# Designing a minibinder for glycine cleavage system H protein

The target is glycine cleavage system H protein from Acaryochloris marina.

Target sequence: MSFEYPDNLKYMDSHEYVRLEGDVATVGITAFAIDQLGDIVFIELPEVGDELSQGETMGNIESVKAVEDIYAPINGTVLECNTAIADAPEQLAEDPYNNGWLLKIKVSGPAALDKAMSASDYQAKVEG

Starting binder: SLAYRDMNPDQRKVHALLQFRDLMRRRRKQAFEKYQRTGDEEAFKREMRRLGTKYNAEQRRAHREVGPDFQKYKALIEQ

Co-folded model of the target and the binder:
């Protein structure tokens, strides 16, 4: 099955996507990664106001198959968490790129997504 | 790190949430381990929903009661 890889996003090796709009980064998990996880049963998000360093764990997703960490793609402060998706984690698979966003980060300092990939590079990596 | 007896009431609420978070992480792990032994996926999903609902409600309550200093107190307690 071919998954959606929106071109307006950047993608991490750890399967987070990033939509950067000014100094606010919206972060979620790709449709490919959600499919690999299977049924999602719990999502642990950071708290609003938490300070994040690029590459640190900032939460996790638990499924019937595995527990996977969510890594911070960029330095910043947690601005908002999607409590609707945390309350209904099974809905993540329905719309990962719109209703399925997980958190928003207020970017601090120079915004560097130096480890992120384009949609085509990410697709080539995971479908290989 | 901040000793419990030196905490103000709001700091104690944050401390209580963090203890509850650790308990919920342990119970989710236990639920998964039981699922691995029994193969009962429906029981696992039901327990995970129950645990998640309890944690999310308590998290929201603690944030509401403590207010804007929550993150500062969390950092002090976790140092």
């Amino acid at each position: 099955m071919s998954f959606e890889y929106p071109d307006n996003l950047k993608y991490m090796d750890s399967h987070e996507y990033v939509r950067l709009e000014g100094d606010v980064a919206t972060v979620g998990i790709t449709a490919f990664a959600i499919d690999q996880l299977g049924d999602i049963v719990f999502i642990e998000l950071p708290e609003v106001g938490d300070e994040l360093s690029q590459g640190e764990t900032m939460g996790n997703i638990e499924s019937v198959k595995a527990v996977e960490d969510i890594y911070a793609p960029i330095n910043g402060t947690v601005l908002e968490c999607n409590t609707a998706i945390a309350d209904a984690p099974e809905q993540l698979a329905e719309d990962p790129y719109n209703n399925g966003w997980l958190l928003k980060i207020k970017v601090s300092g120079p915004a560097a997504l130096d480890k992120a990939m384009s949609a085509s590079d990410y697709q080539a990596k995971v479908e290989g | 790190s901040l000793a419990y007896r030196d905490m103000n009431p709001d700091q104690r609420k944050v401390h209580a949430l963090l203890q509850f978070r650790d308990l919920m992480r342990r119970r989710r792990k236990q639920a998964f381990e039981k699922y691995q032994r029994t193969g009962d996926e429906e029981a696992f999903k039901r327990e995970m929903r129950r645990l998640g609902t309890k944690y999310n409600a308590e998290q929201r309550r603690a944030h509401r009661e403590v207010g804007p200093d929550f993150q500062k107190y969390k950092a002090l307690i976790e140092q």

All structures and binding changes here are computed predictions, not measurements.

## The acidic patch and neighbouring valines

What follows from isoleucine in place of Arg21 and asparagine in place of Arg25, first-helix binder residues that respectively graze and salt-bridge target Glu44?

The modelled interface deteriorates, so the starting design remains the template for further edits. Ile21 makes no lasting contact, Asn25 hardly reaches Glu44, and binder Arg28 loses its bridge there. This acidic spot probably needs positive partners.

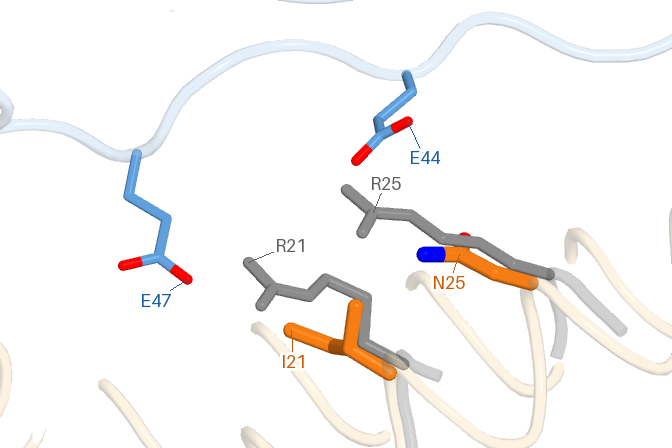
Isoleucine and asparagine in place of Arg21 and Arg25 near target Glu44 and Glu47, with old side chains gray, new ones orange and target residues blue. Throughout, dashed lines are the polar contacts of just the one model drawn; a bond that most other predictions lack is treated as absent in the text.

Binder Arg28 lies against target Phe42 and bridges Glu44 and Glu62, while second-helix Met48 rests on target Val41 and Glu62. How does a variant fare with asparagine in place of Arg28 and arginine in place of Met48?

Its modelled interface deteriorates sharply. No reliable placement emerges, so contacts cannot explain why.

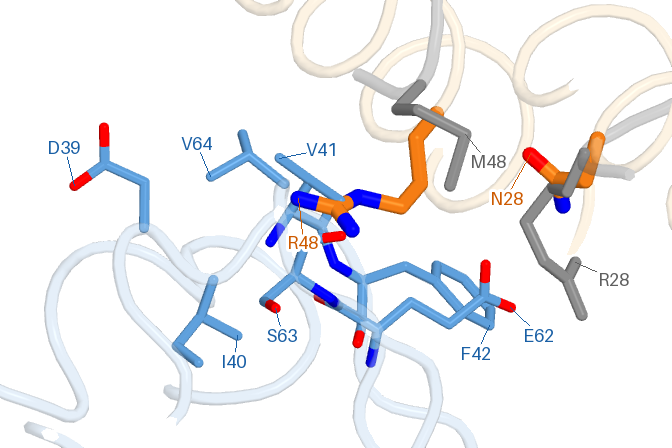
Asparagine and arginine in place of Arg28 and Met48, overlaid on the template's pose near target Val41, Phe42 and Glu62.

What about tryptophan in place of Phe44, which nestles against target Val41 and Val64, and valine in place of Asn56, which hydrogen-bonds to target Asp87 and the Ala86 backbone?

These second-helix edits bring a large deterioration and an uncertain pose. Crowding by tryptophan or lost hydrogen bonding could be responsible.

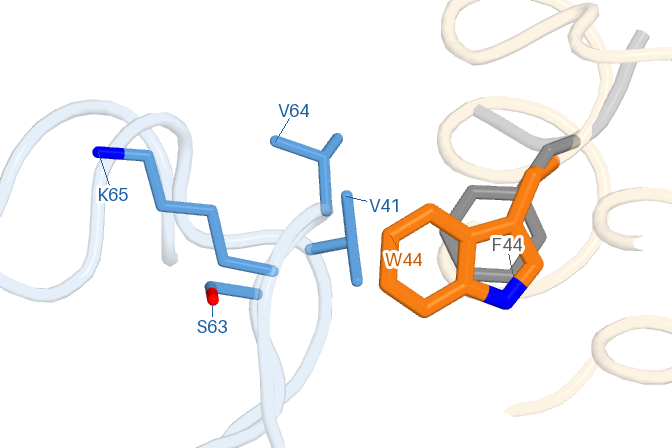
Tryptophan in place of Phe44, overlaid on the template's pose near target Val41 and Val64.

Suppose tyrosine goes in place of Arg28, the partner of target Phe42, Glu44 and Glu62, and leucine in place of third-helix Phe70, which brushes target Glu47. What results?

The modelled interface deteriorates greatly, leaving no trustworthy contacts. An aromatic ring may be a poor substitute for arginine's charge.

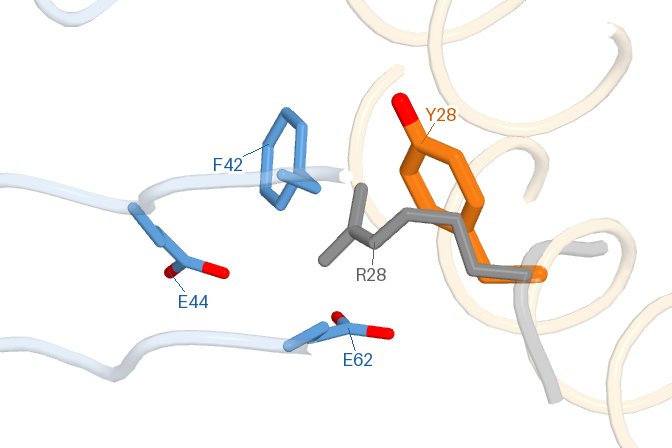
Tyrosine in place of Arg28, overlaid on the template's pose near target Phe42, Glu44 and Glu62.

And what of glutamate in place of that same Arg28, with isoleucine in place of Gln71, a third-helix residue against target Gly49?

Again the deterioration is large and the placement unreliable. The target's glutamates would plausibly repel another, though none of these variants changes Arg28 alone.

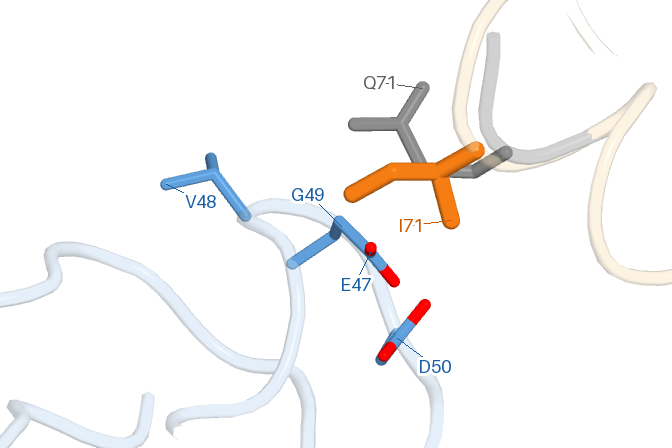
Isoleucine in place of Gln71, overlaid on the template's pose near target Gly49 and Asp50.

In the binder's first helix, Arg21 grazes target Glu44 and Tyr35 covers target Val64. What comes of methionine in place of Arg21 and glutamate in place of Tyr35?

The modelled interface deteriorates. Met21 only skims target Glu47, and Glu35 scarcely meets Val64, although binder Phe32 gains contact with target Lys65 and Ala66. The exposed valine probably prefers a ring to a charge.

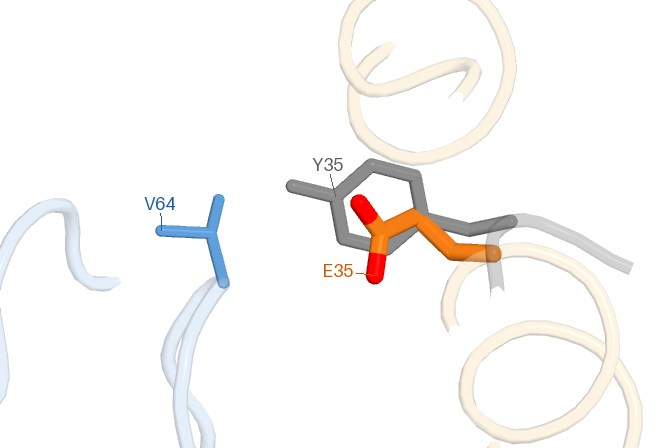
Glutamate in place of Tyr35 beside target Val64.

## Along the target's loops

Second-helix His63 and third-helix Lys74 of the binder lean on target Glu47, and the lysine bridges target Asp50. What does arginine in place of each do?

The modelled interface deteriorates severely. The binder shifts, with Arg63 bridging Asp50 and Arg74 bridging target Glu44, which binder Arg25 and Arg28 no longer do. The new charge pairs seem to compete with the old arrangement.

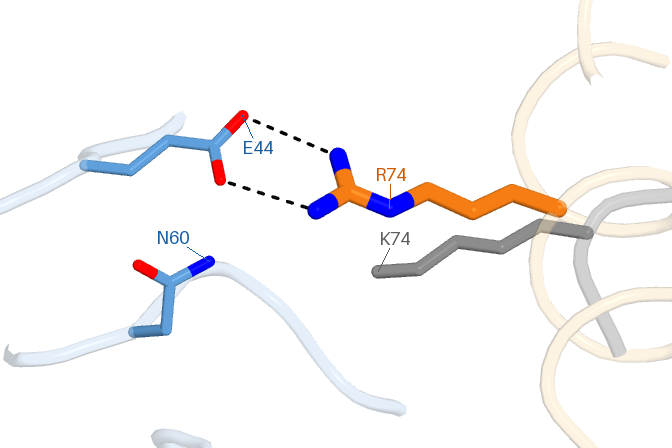
Arginine in place of Lys74 near target Glu44 and Asn60, with the old binder overlaid on the new pose.

How does the second helix respond to glutamine in place of Met48, which contacts target Val41 and Glu62, and lysine in place of Arg60, which bridges target Asp87?

The result is a poorer modelled interface. Gln48 keeps Val41 but loses Glu62, and Lys60 leaves Asp87 to brush target Glu47. Polar glutamine may fill this site less well than methionine.

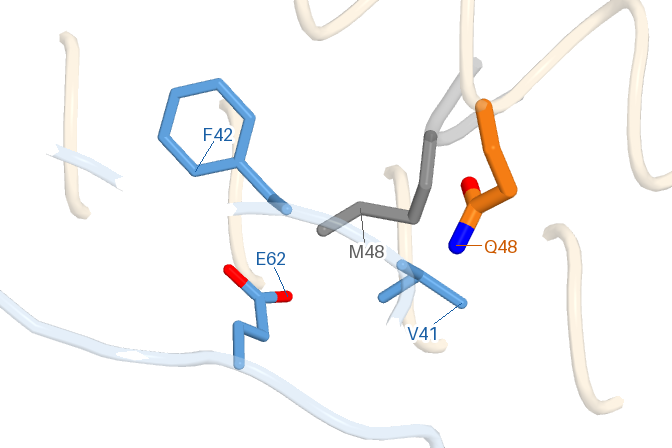
Glutamine in place of Met48 near target Val41, Phe42 and Glu62.

First-helix Phe32 of the binder skims target Ser63 through Lys65, while second-helix Lys45 bridges target Asp39 and touches Val64. What happens with tryptophan in place of Phe32 and serine in place of Lys45?

The modelled interface deteriorates. In a different pose, Trp32 settles on Val64 and Ser45 has no stable partner, suggesting that the added packing cannot repay the lost bridge.

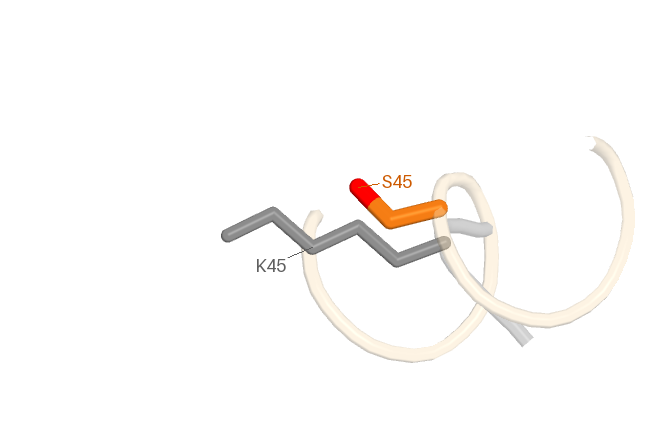
Serine in place of Lys45, with the old binder overlaid on the new pose and no target residue near enough to draw.

On the second helix again, what about lysine in place of Arg49, which has no regular partner, and serine in place of Arg60, which bridges target Asp87?

The modelled interface improves, and this variant becomes the template. Lys49 hydrogen-bonds to the Asp87 backbone, while Ser60 sits free. Binder Arg21 now bridges target Glu47, and binder Tyr55 hydrogen-bonds to target Glu44. Together these gains may outweigh the missing bridge.

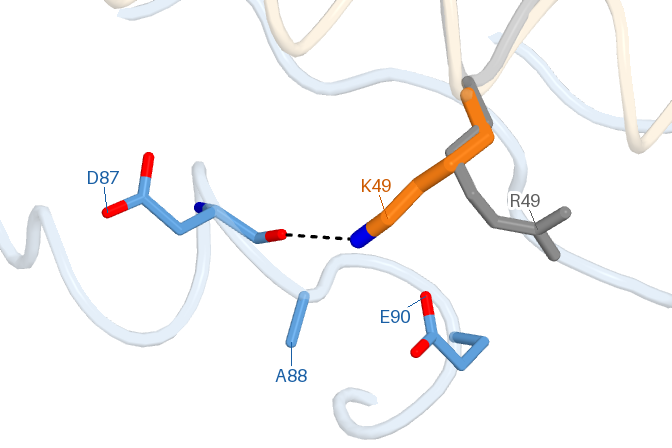
Lysine in place of Arg49 near target Asp87, Ala88 and Glu90.

What is the effect of glutamine in place of Arg21, now bridging target Glu47, and threonine in place of Lys49, bonded to the backbone of target Asp87?

Here the modelled interface deteriorates. Gln21 hydrogen-bonds to Glu47 without pairing charges, and Thr49 loses contact, probably being too short to reach the loop.

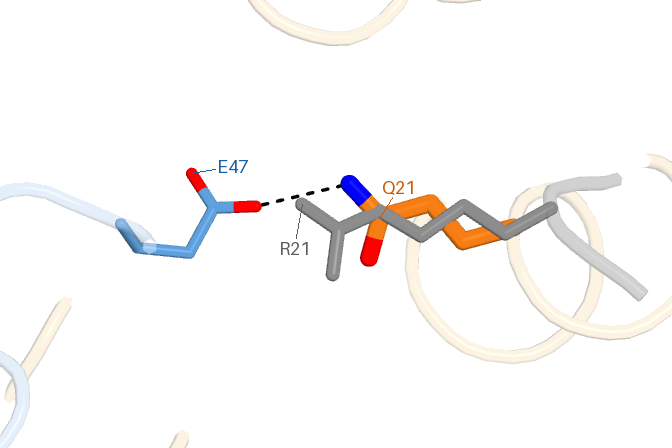
Glutamine in place of Arg21 beside target Glu47.

Binder Glu41 touches target Val64 near the like-charged Asp39, and binder Tyr55 lies on target Phe42 and hydrogen-bonds to Glu44. How do leucine in place of Glu41 and phenylalanine in place of Tyr55 fare?

With these second-helix edits, the modelled interface deteriorates. Both positions keep their packing and the repulsion disappears, but so does tyrosine's hydrogen bond, possibly the greater cost.

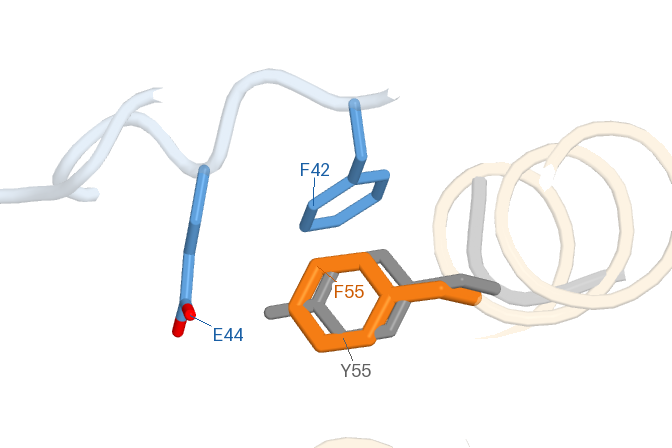
Phenylalanine in place of Tyr55 near target Phe42 and Glu44.

## Around target Glu44, Glu47 and Asp87

What follows from arginine in place of the unengaged Ser60, together with alanine in place of Gln71, which rests on target Gly49?

The modelled interface improves, and both edits enter the template. Arg60 regains its bridge to target Asp87, Ala71 still meets Gly49, and binder Gln59 and His63 hydrogen-bond to target Glu47, though binder Arg21 and Tyr55 lose contacts. The restored charge, the smaller side chain or both may help.

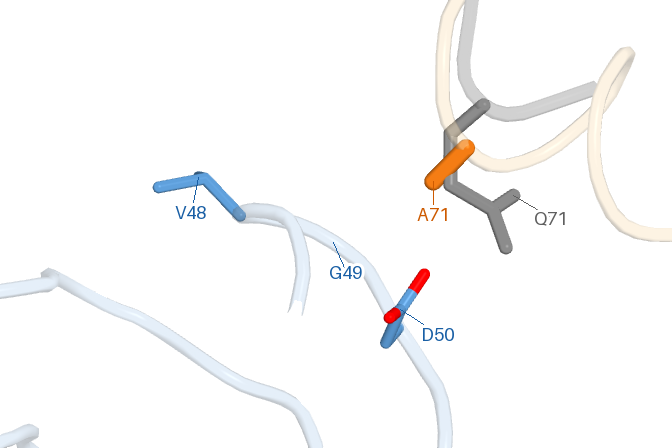
Alanine in place of Gln71 near target Val48, Gly49 and Asp50.

First-helix Leu17 of the binder has no lasting contact, while second-helix Gln59 touches and hydrogen-bonds to target Glu47. What of phenylalanine in place of Leu17 and arginine in place of Gln59?

This pair improves the modelled interface and is carried forward. Arg59 bridges Glu47 and hydrogen-bonds to the backbone of target Pro46, whereas Phe17 merely grazes Glu47. Arginine's reach and charge look the likelier cause, though neither edit is tested alone.

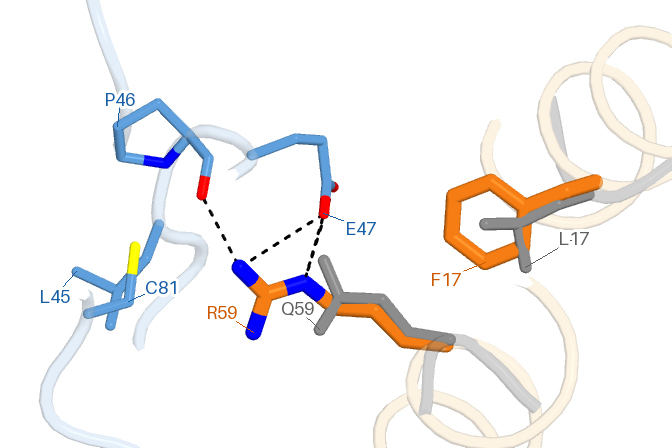
Phenylalanine and arginine in place of Leu17 and Gln59 near target Pro46 and Glu47.

How does the template take lysine in place of Arg21, again grazing target Glu44, and arginine in place of Lys49, the backbone partner of target Asp87?

The modelled interface is essentially unchanged, and the template stands. Lys21 rests against Glu44, while Arg49 trades the backbone bond for a bridge to target Glu90, perhaps an even exchange.

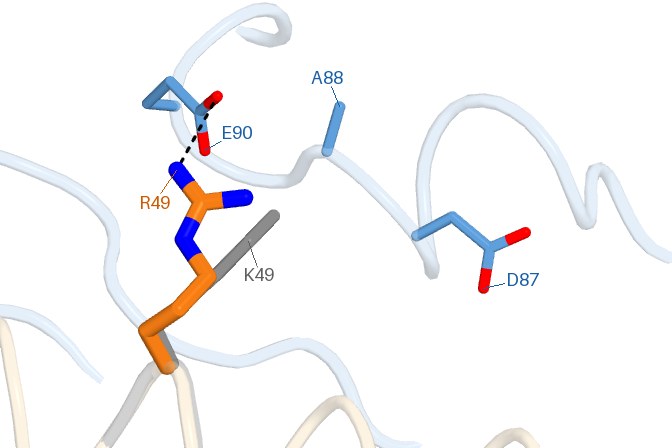
Arginine in place of Lys49 near target Asp87 and Glu90.

What comes of glutamine in place of Arg25, which bridges target Glu44, and proline in place of Phe32, now lying against target Lys65?

The modelled interface deteriorates steeply. Gln25 hydrogen-bonds to Glu44, Pro32 hardly reaches target Glu62, and binder Tyr35 leaves target Val64. Proline may disturb the first helix, compounding the lost charge.

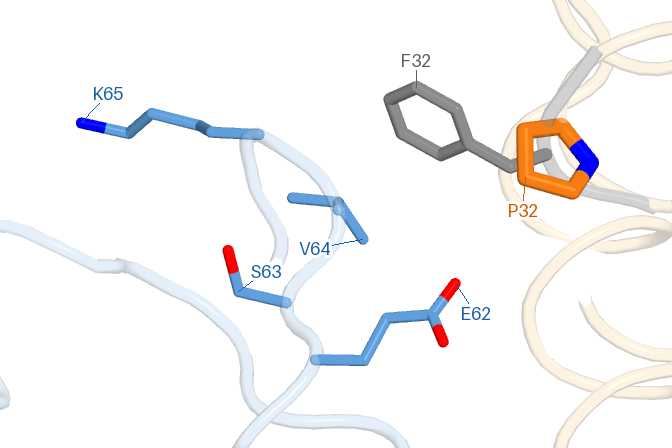
Proline in place of Phe32 near target Glu62, Val64 and Lys65.

What happens with arginine in place of Phe17, which brushes target Glu47, and tyrosine in place of Arg25, which bridges target Glu44?

The modelled interface deteriorates. Arg17 bridges Glu47, but Tyr25 finds no stable partner. The new bridge apparently cannot replace the one to Glu44.

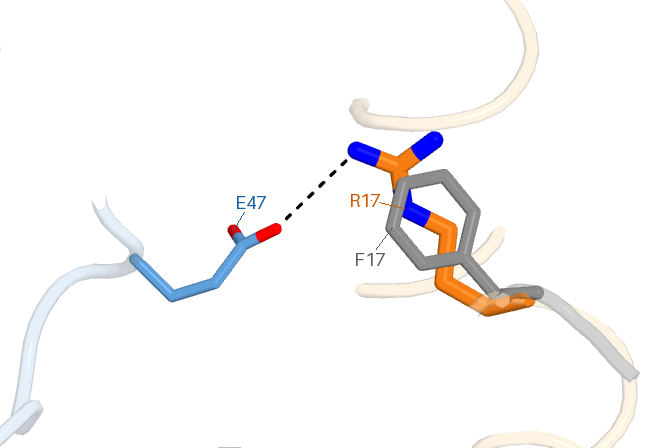
Arginine in place of Phe17 beside target Glu47.

## The whole interface

The best design carries Phe17, Lys49, Arg59 and Ala71. Its interface is confidently predicted and greatly improved over the start.

Final binder: SLAYRDMNPDQRKVHAFLQFRDLMRRRRKQAFEKYQRTGDEEAFKREMKRLGTKYNAERRRAHREVGPDFAKYKALIEQ

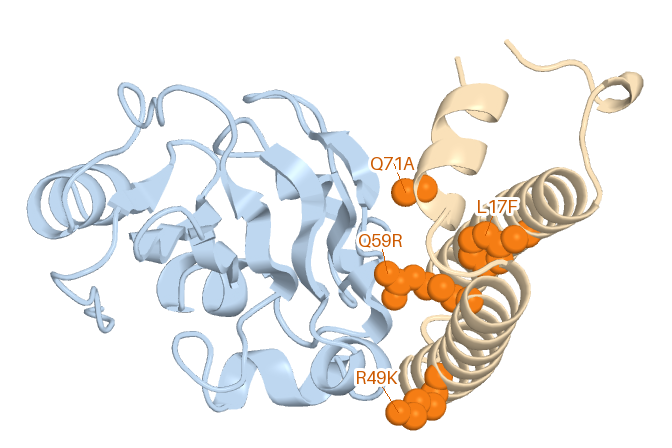
The final complex, with the target pale blue, the binder pale orange and side chains that differ from the start as orange spheres.

The predictions favor long, positive side chains facing the target's acids: binder Arg25 and Arg28 at target Glu44, Lys45 at Asp39, Arg59 at Glu47, and Lys74 at Asp50. Near target Asp87, binder position 49 appears to accept lysine or arginine, and Arg60 supplies a bridge that one improved variant does without.

They also favor nonpolar cover, with binder Tyr35, Phe44 and Met48 over the target's Val41 and Val64 patch, binder Tyr55 on target Phe42, and a small residue such as Ala71 against target Gly49.

Because the edits come in pairs, single-position lessons remain inferences. Still, the predictions argue against removing binder Arg25 or Arg28, making the packing residues more polar, putting proline in the first helix, or assuming that a new salt bridge repays the loss of an existing one.